Mutating a nanobody against a Nocardia DUF4873 domain-containing protein

A glutamate sits among mostly nonpolar strand residues at one site on the target, a DUF4873 domain-containing protein from Nocardia. The binder, a nanobody, meets this site with its third complementarity-determining region, CDR3. All structures here are computed, and every verdict on binding comes from those models rather than from measurement.

Target sequence, possibly a single domain: MIELPAELVPAPDYSGPAVLDVPGAEVPVRVTLSGHLDPIDGRFHWYGRVTADPGVELPDPGRGQVTLILPDGAAAAGRLQERDPWGNLRIVGLGAPPFASGNR

Starting nanobody: DVQLVESGGGLVNPGGSLRLSCAASGRSISDYAMGWFRQAPGKEREFVVAIFLDGTTYDAVSLEGRFTISRDNAKNTVYLQINSLRPEDTAVYYCASSPGRLRRSLGNEELYFYWGQGTLVTVSS

Here is the predicted structure of the unmutated complex.
């Protein structure tokens, strides 16, 4: 069996549990997050997928800000986007991410 | 990372009292909501009581106020005082921490990401 080399399959900046803090509720989720510094606008863009265990209802995408809180308490504001064809919720953010991008 | 170690469990008579301790290391508990859960033999783990950053508490109504949580941020320790012990209180008791910011969510064990290994409380029948 041949596996892709590690440099061809980039690791996410964070993969694990999180709290999705929305108005009136905190939802236990799992996230896979990545980000990059955009050379055009000079800002850090972060994004990823949000999933939950069976029986946990994810909020619908809306126009409002949400907060993503990682286990160490680090948090960042973001926005939920339309679900992908597999039903996975996506989140995006601009500016400082909730993960330690500079320390990798 | 927060490391949590429970202590104070043991065998007690019905009607007695017991104080459990949860010593934390790695990070200050002042930044976390802290909770106690328990798991009786053959049962699912259940919420007992939690304390939020501002010292307010949230407890399971079914436990009739017999369980009191407190925190000592200077000692980085959380306590569970259990009064009027009954045989159905026999369980492994777990201390846990959550980064959550919404007090009413503290009964949901899925919001707790750091857990101790538990301490056994046995109430003789």

Numbering runs sequentially along each chain, not by an antibody scheme. The glutamate is the target's E26, which initially forms backbone hydrogen bonds with binder R101 and L102. Binder P99, L111, F113 and Y114 cover a nonpolar patch that includes target V19, P28, I69 and P71. All mutations are in the binder, and each design is built on and compared with the reference, the best design so far.

Design 1. What does P99I+S105K, both in CDR3, do to the starting nanobody? Prediction: It greatly destabilizes the modelled complex. In the reference, P99 rests against target I69 and P71, while S105 only grazes target E26. The variant cannot be placed reliably, so its contacts are unknown. Proline restricts the backbone and may help shape the loop, but the long, charged lysine could also be responsible.

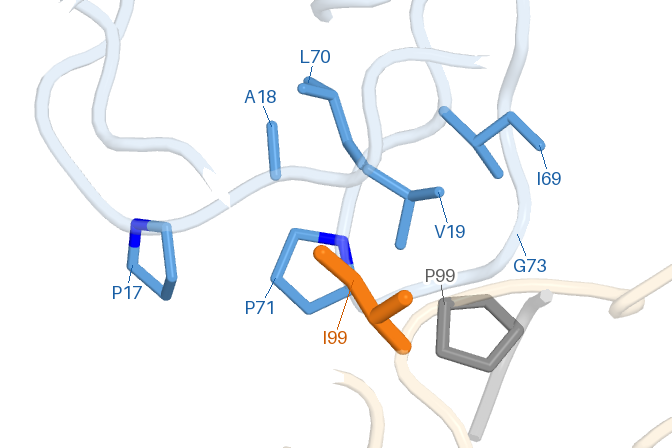
P99I laid onto the reference pose near target I69 and P71, with the old side chain gray, the new one orange and target residues blue, as in all close-ups. Here and below, any dashes link polar atoms that lie close in one sampled model; the text goes by what most predictions agree on, which may be fewer bonds.

Design 2. How does L53W+E110G fare? Prediction: It is a poorer predicted binder. Binder position 53, in CDR2, makes no lasting contact as leucine or tryptophan. In CDR3, glycine removes a negative charge near target D53 but gives up most of E110's contact with target P28. Binder R101 also leaves target I69, while binder R104 gains target G24. Lost packing or a looser loop may outweigh the relief of repulsion.

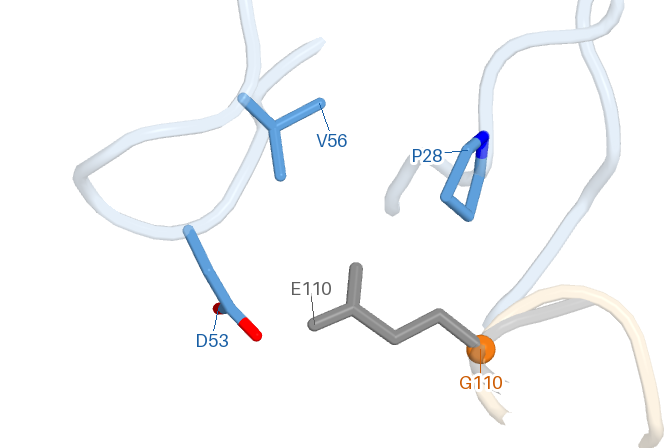
E110G beside target P28, D53 and V56.

Design 3. What follows from L53T+L102I? Prediction: This design outperforms the start in silico and becomes the reference, so both mutations carry forward. T53 still has no stable contact. In CDR3, L102 lay against target A25 and E26; I102 lies against V19 and E26 and loses the backbone hydrogen bond. In this new model, binder R103, R104 and S105 all hydrogen-bond to E26, and R104 pairs with target D21. Isoleucine's branched shape may seat the loop better, though its effect is not separated from that of L53T.

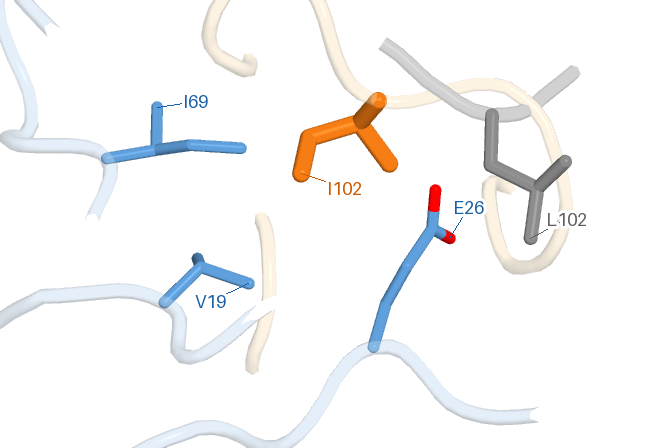
L102I near target V19, E26 and I69, with the old binder laid onto the new pose.

Design 4. What is the effect of Y32S+I102F? Prediction: The pair is expected to impair binding severely. In CDR1, serine loses Y32's faint contact with target P71 and D72. F102 keeps target V19 and E26 and also reaches I69, so the contacts alone do not explain the drop. The aromatic ring may be too bulky here, or Y32 may help support the binder's loops.

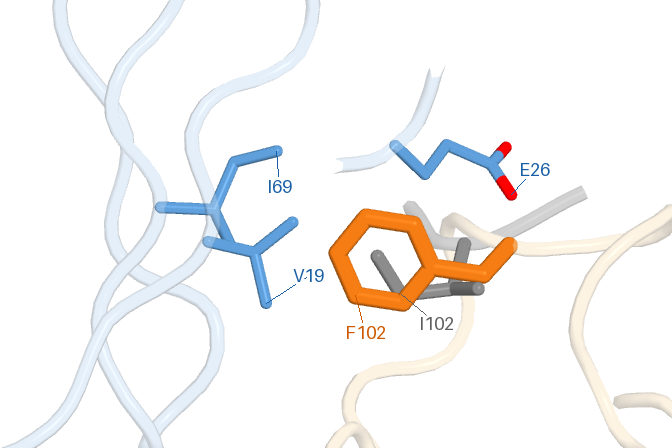
I102F among target V19, E26 and I69.

Design 5. How does P99I+R104A compare with the reference? Prediction: It underperforms by a wide margin in silico. Binder R104 forms a salt bridge with target D21, hydrogen-bonds to the backbone of V22 and A25, and meets E26 through packing and a backbone hydrogen bond. Alanine cannot supply arginine's charge or side-chain bonds, and P99I removes the ring beside target I69 and P71. No dependable pose emerges, and either loss could matter.

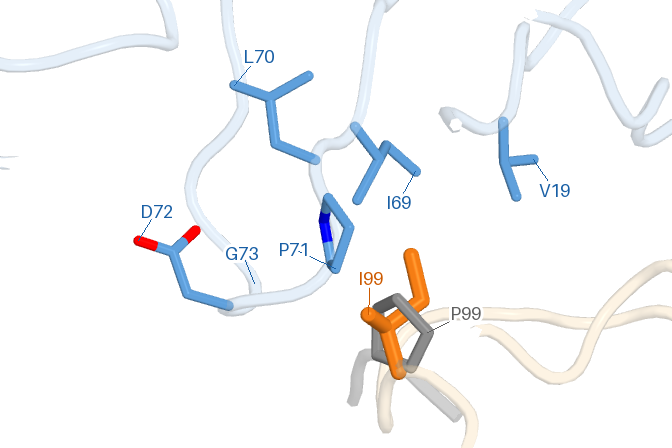
P99I with target V19, I69 and P71.

Design 6. What happens with S105G+L111F, both in CDR3? Prediction: The modelled complex is strongly destabilized, leaving the binder's placement uncertain. In the reference, S105 holds target E26 by backbone and side-chain hydrogen bonds, and L111 fits against target V19 and P28. Glycine removes the hydroxyl and adds flexibility, while phenylalanine may crowd a surface that accommodates leucine.

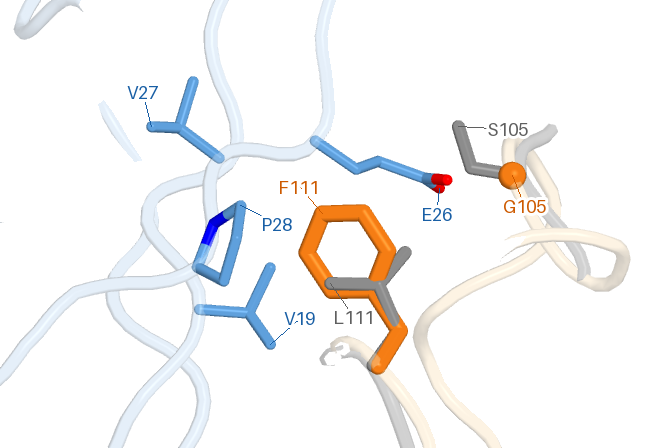
S105G+L111F laid onto the reference pose beside target V19, E26 and P28.

Design 7. Where does R104S+E110F lead? Prediction: It gives a much poorer predicted binder. S104 still hydrogen-bonds to target E26, but the salt bridge to D21 and the bonds to the V22 and A25 backbone are gone. F110 touches target P28, as the glutamate did. The contacts point to the lost arginine as the likelier cause, since serine is short and uncharged.

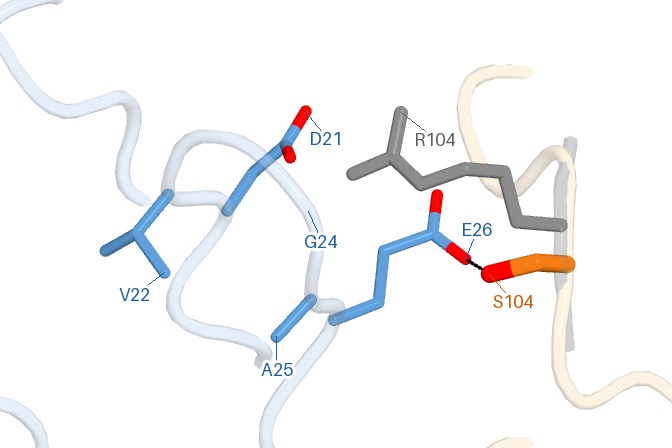
R104S beside target D21, V22, A25 and E26.

Design 8. What does P99R+R103H do? Prediction: It is expected to impair binding greatly. P99 contacts target I69 and P71 in the reference, and R103, also in CDR3, meets target E26 only through a backbone hydrogen bond. The variant has no trustworthy pose. A flexible, charged arginine seems a poor match for proline's nonpolar surroundings, although histidine may also disturb the loop.

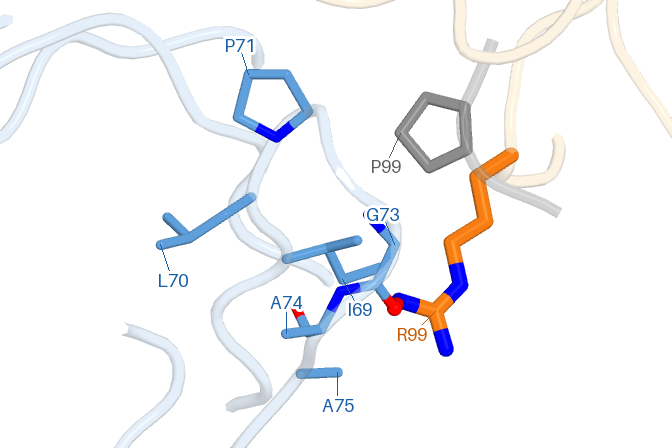
P99R near target I69, P71 and A75.

Design 9. How does the complex respond to R104Y+F113I? Prediction: It is sharply destabilized in the model, and the new contacts cannot be assigned. Tyrosine cannot reproduce binder R104's salt bridge with target D21. Late in CDR3, F113 spreads its ring over target P17, V19 and P71, a surface the smaller isoleucine may cover less well. Polar and nonpolar contacts are altered together, so neither can be singled out.

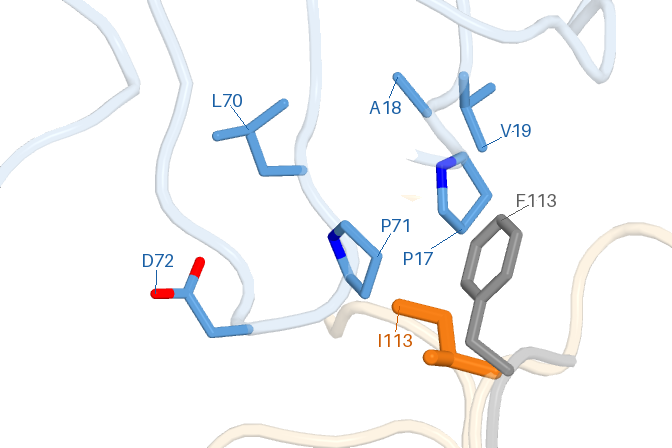
F113I laid onto the reference pose near target P17, V19 and P71.

Design 10. What comes of Y32L+E110Y? Prediction: It performs on a par with the reference in silico and is not carried forward. L32 loses the marginal contact with target P71 and D72, while Y110 keeps the contact with target P28. Unless the two effects cancel, this suggests that the binder needs neither tyrosine at 32 nor a negative charge at 110.

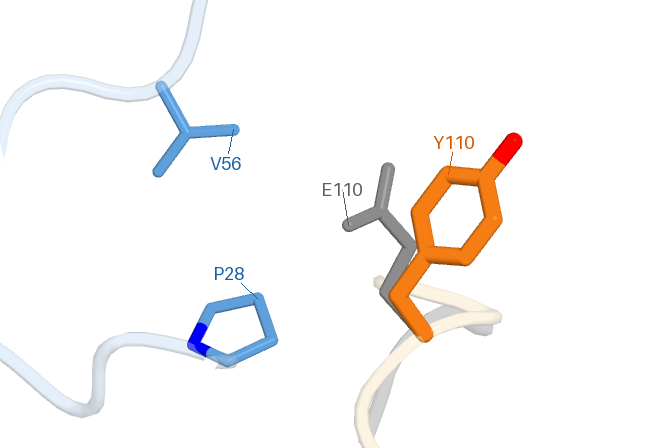
E110Y beside target P28 and V56.

Design 11. How does Y58D+R104Y perform? Prediction: It underperforms heavily in silico, with no clear binding arrangement. Y58, in CDR2, has no consistent target contact in the reference, whereas binder R104 engages target D21, V22, A25 and E26. As in design 9, losing the arginine is a plausible cause, though extra negative charge may also be unfavorable against an acidic site.

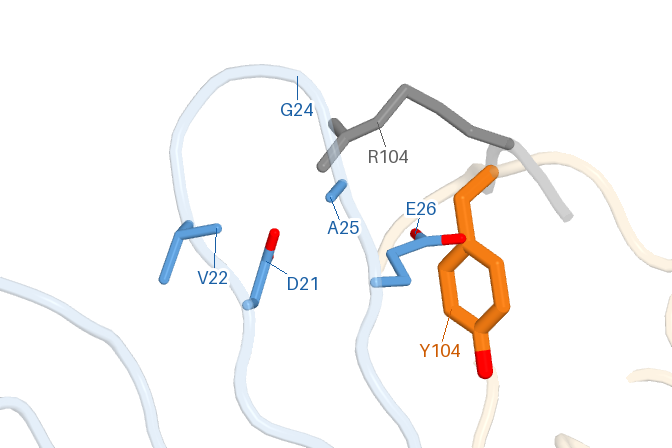
R104Y laid onto the reference pose beside target D21, V22, A25 and E26.

Design 12. What is the result of P99I+L111K? Prediction: This is a far poorer predicted binder, and its position on the target is unresolved. Lysine puts a charge where L111 met the nonpolar target residues V19 and P28, which is usually costly if the charge is buried. P99I again alters the contact with target I69 and P71, as ever alongside a second mutation that could explain the decline.

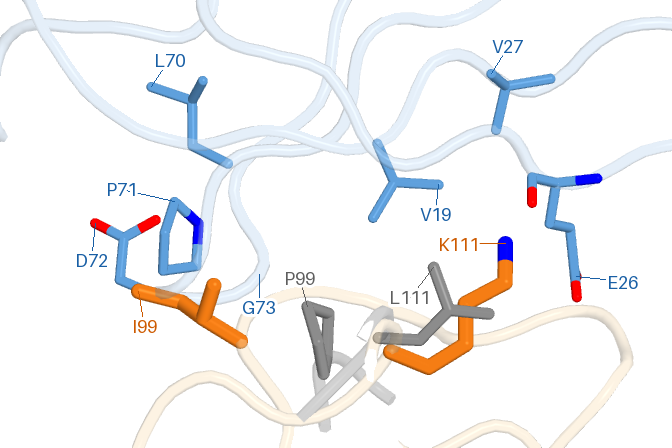
P99I+L111K laid onto the reference pose near target V19, E26 and P71.

Design 13. What does R104S+Y114V change? Prediction: It greatly destabilizes the computed complex. Serine again keeps hydrogen bonds to target E26 while losing D21, V22 and A25. At the end of CDR3, Y114 leans on target P71, a contact the shorter valine does not maintain. Together with design 7, this suggests that bonding to E26 alone is not enough at binder position 104.

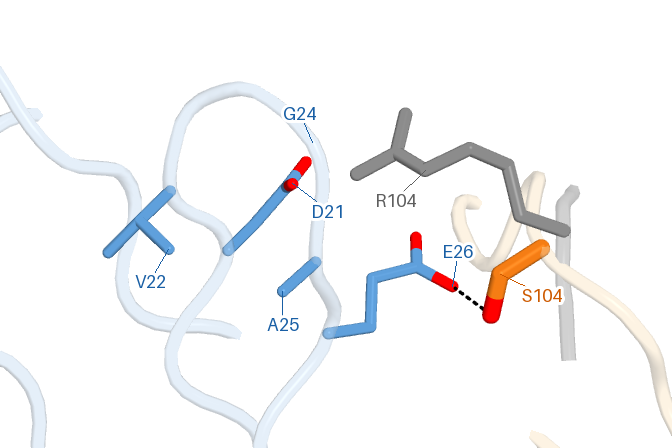
R104S with target D21, G24, A25 and E26.

Design 14. How does Y32N+R101H turn out? Prediction: Modelled binding is severely impaired. N32 loses the light touch on target P71 and D72. In CDR3, H101 keeps arginine's contacts with target I69 and A75 and adds a hydrogen bond to the G73 backbone. These contacts do not account for the result. Since Y32 appears dispensable in design 10, arginine's charge or reach may matter, but asparagine at 32 could carry its own cost.

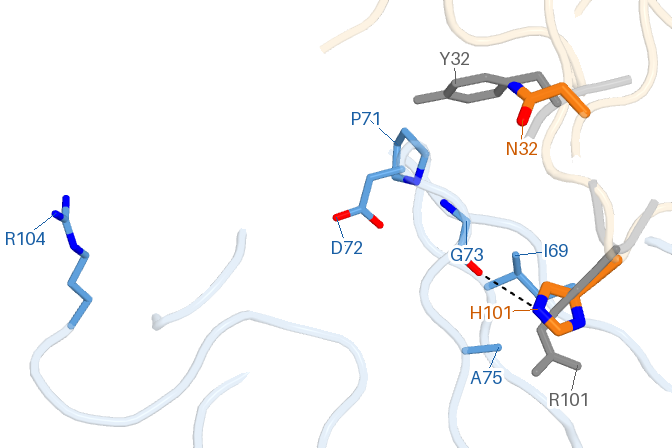
Y32N+R101H near target I69, P71, D72, G73 and A75.

Design 15. What about R101H+I102M? Prediction: It falls far short of the reference in silico and yields no credible pose. R101 lies along target I69 and A75 in the reference, and I102 against target V19 and E26. Histidine is shorter than arginine and mostly neutral, while methionine is more flexible than isoleucine. Either could unsettle the stretch of CDR3 that leads into the E26 hydrogen bonds.

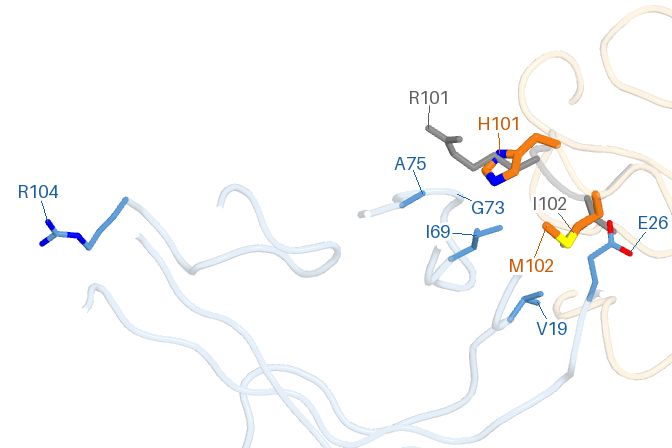
R101H+I102M near target V19, E26, I69 and A75.

Design 16. How does Y58K+E109Q affect the complex? Prediction: The pair is expected to stabilize it, and this design becomes the reference. Neither position 58 in CDR2 nor 109 in CDR3 holds a persistent target contact before or after, so direct contacts offer no explanation. Both mutations make the binder more positive, which may suit a target presenting D21, E26, D53 and D72. Their separate contributions are unknown.

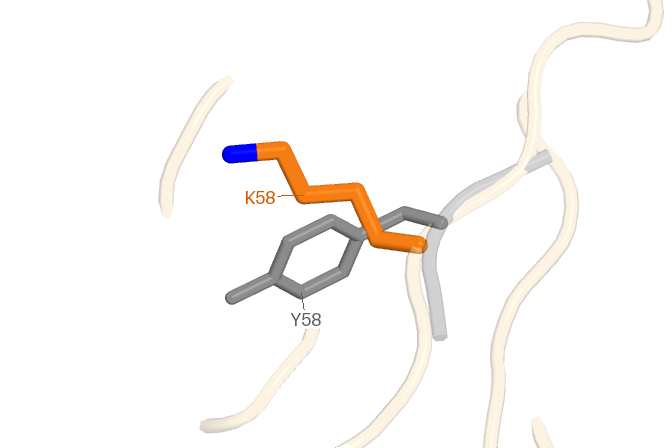
Y58K, with no target residue close enough to be drawn.

Design 17. What happens with R101V+E110V? Prediction: It is a much poorer predicted binder than the new reference. V101 retains target I69 but no longer reaches A75. V110 retains target P28 and removes a negative charge near target D53. Since position 110 accepts tyrosine in design 10, the loss of R101's length and charge is the likelier cause, though valine at 110 is not tested alone.

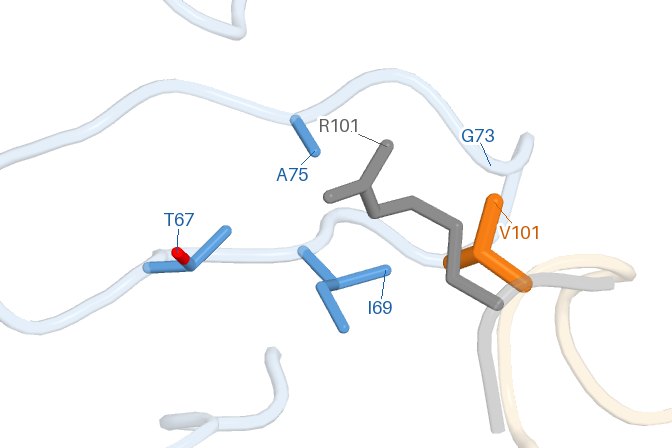
R101V beside target T67, I69, G73 and A75.

The best overall is design 16, which carries L53T+Y58K+L102I+E109Q. It is a far better predicted binder than the start, and its interface is modelled with moderate confidence.

Final nanobody: DVQLVESGGGLVNPGGSLRLSCAASGRSISDYAMGWFRQAPGKEREFVVAIFTDGTTKDAVSLEGRFTISRDNAKNTVYLQINSLRPEDTAVYYCASSPGRIRRSLGNQELYFYWGQGTLVTVSS

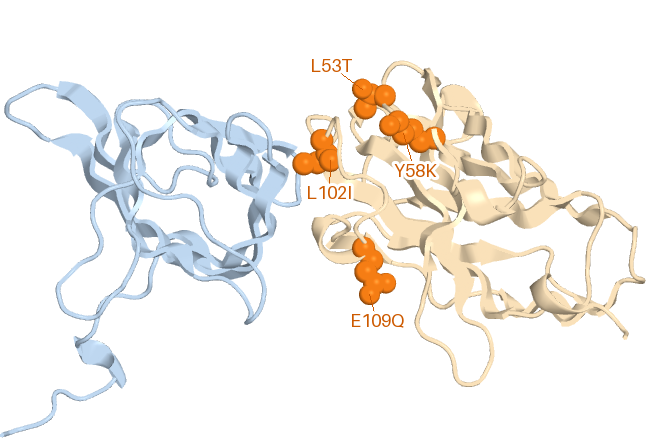
The whole final complex, with the target pale blue, the binder pale orange and side chains that differ from the start shown as orange spheres.

What does this target want from a binder? The predictions favor a CDR3 that combines hydrogen bonding with nonpolar cover, although paired mutations make each positional preference an inference. On the polar side, binder R103, R104 and S105 bond to target E26, and the long, positive arginine at 104 also reaches target D21 and the V22 and A25 backbone. In CDR1, R27 adds a salt bridge to target D72 in the final model, but is never varied.

On the nonpolar side, the models favor proline at 99 against target I69 and P71, isoleucine at 102 and leucine at 111 around target V19, and aromatic rings at 113 and 114 over target P71. Arginine at 101 spans target I69 and A75, while position 110 appears to accept glutamate or tyrosine against target P28. Away from the direct contacts, a more positive charge may help.

The predictions argue against replacing binder P99, R101 or R104, shrinking the aromatics at 113 and 114, putting phenylalanine at 102 or 111, placing lysine at 111, or introducing glycine at 105 or 110.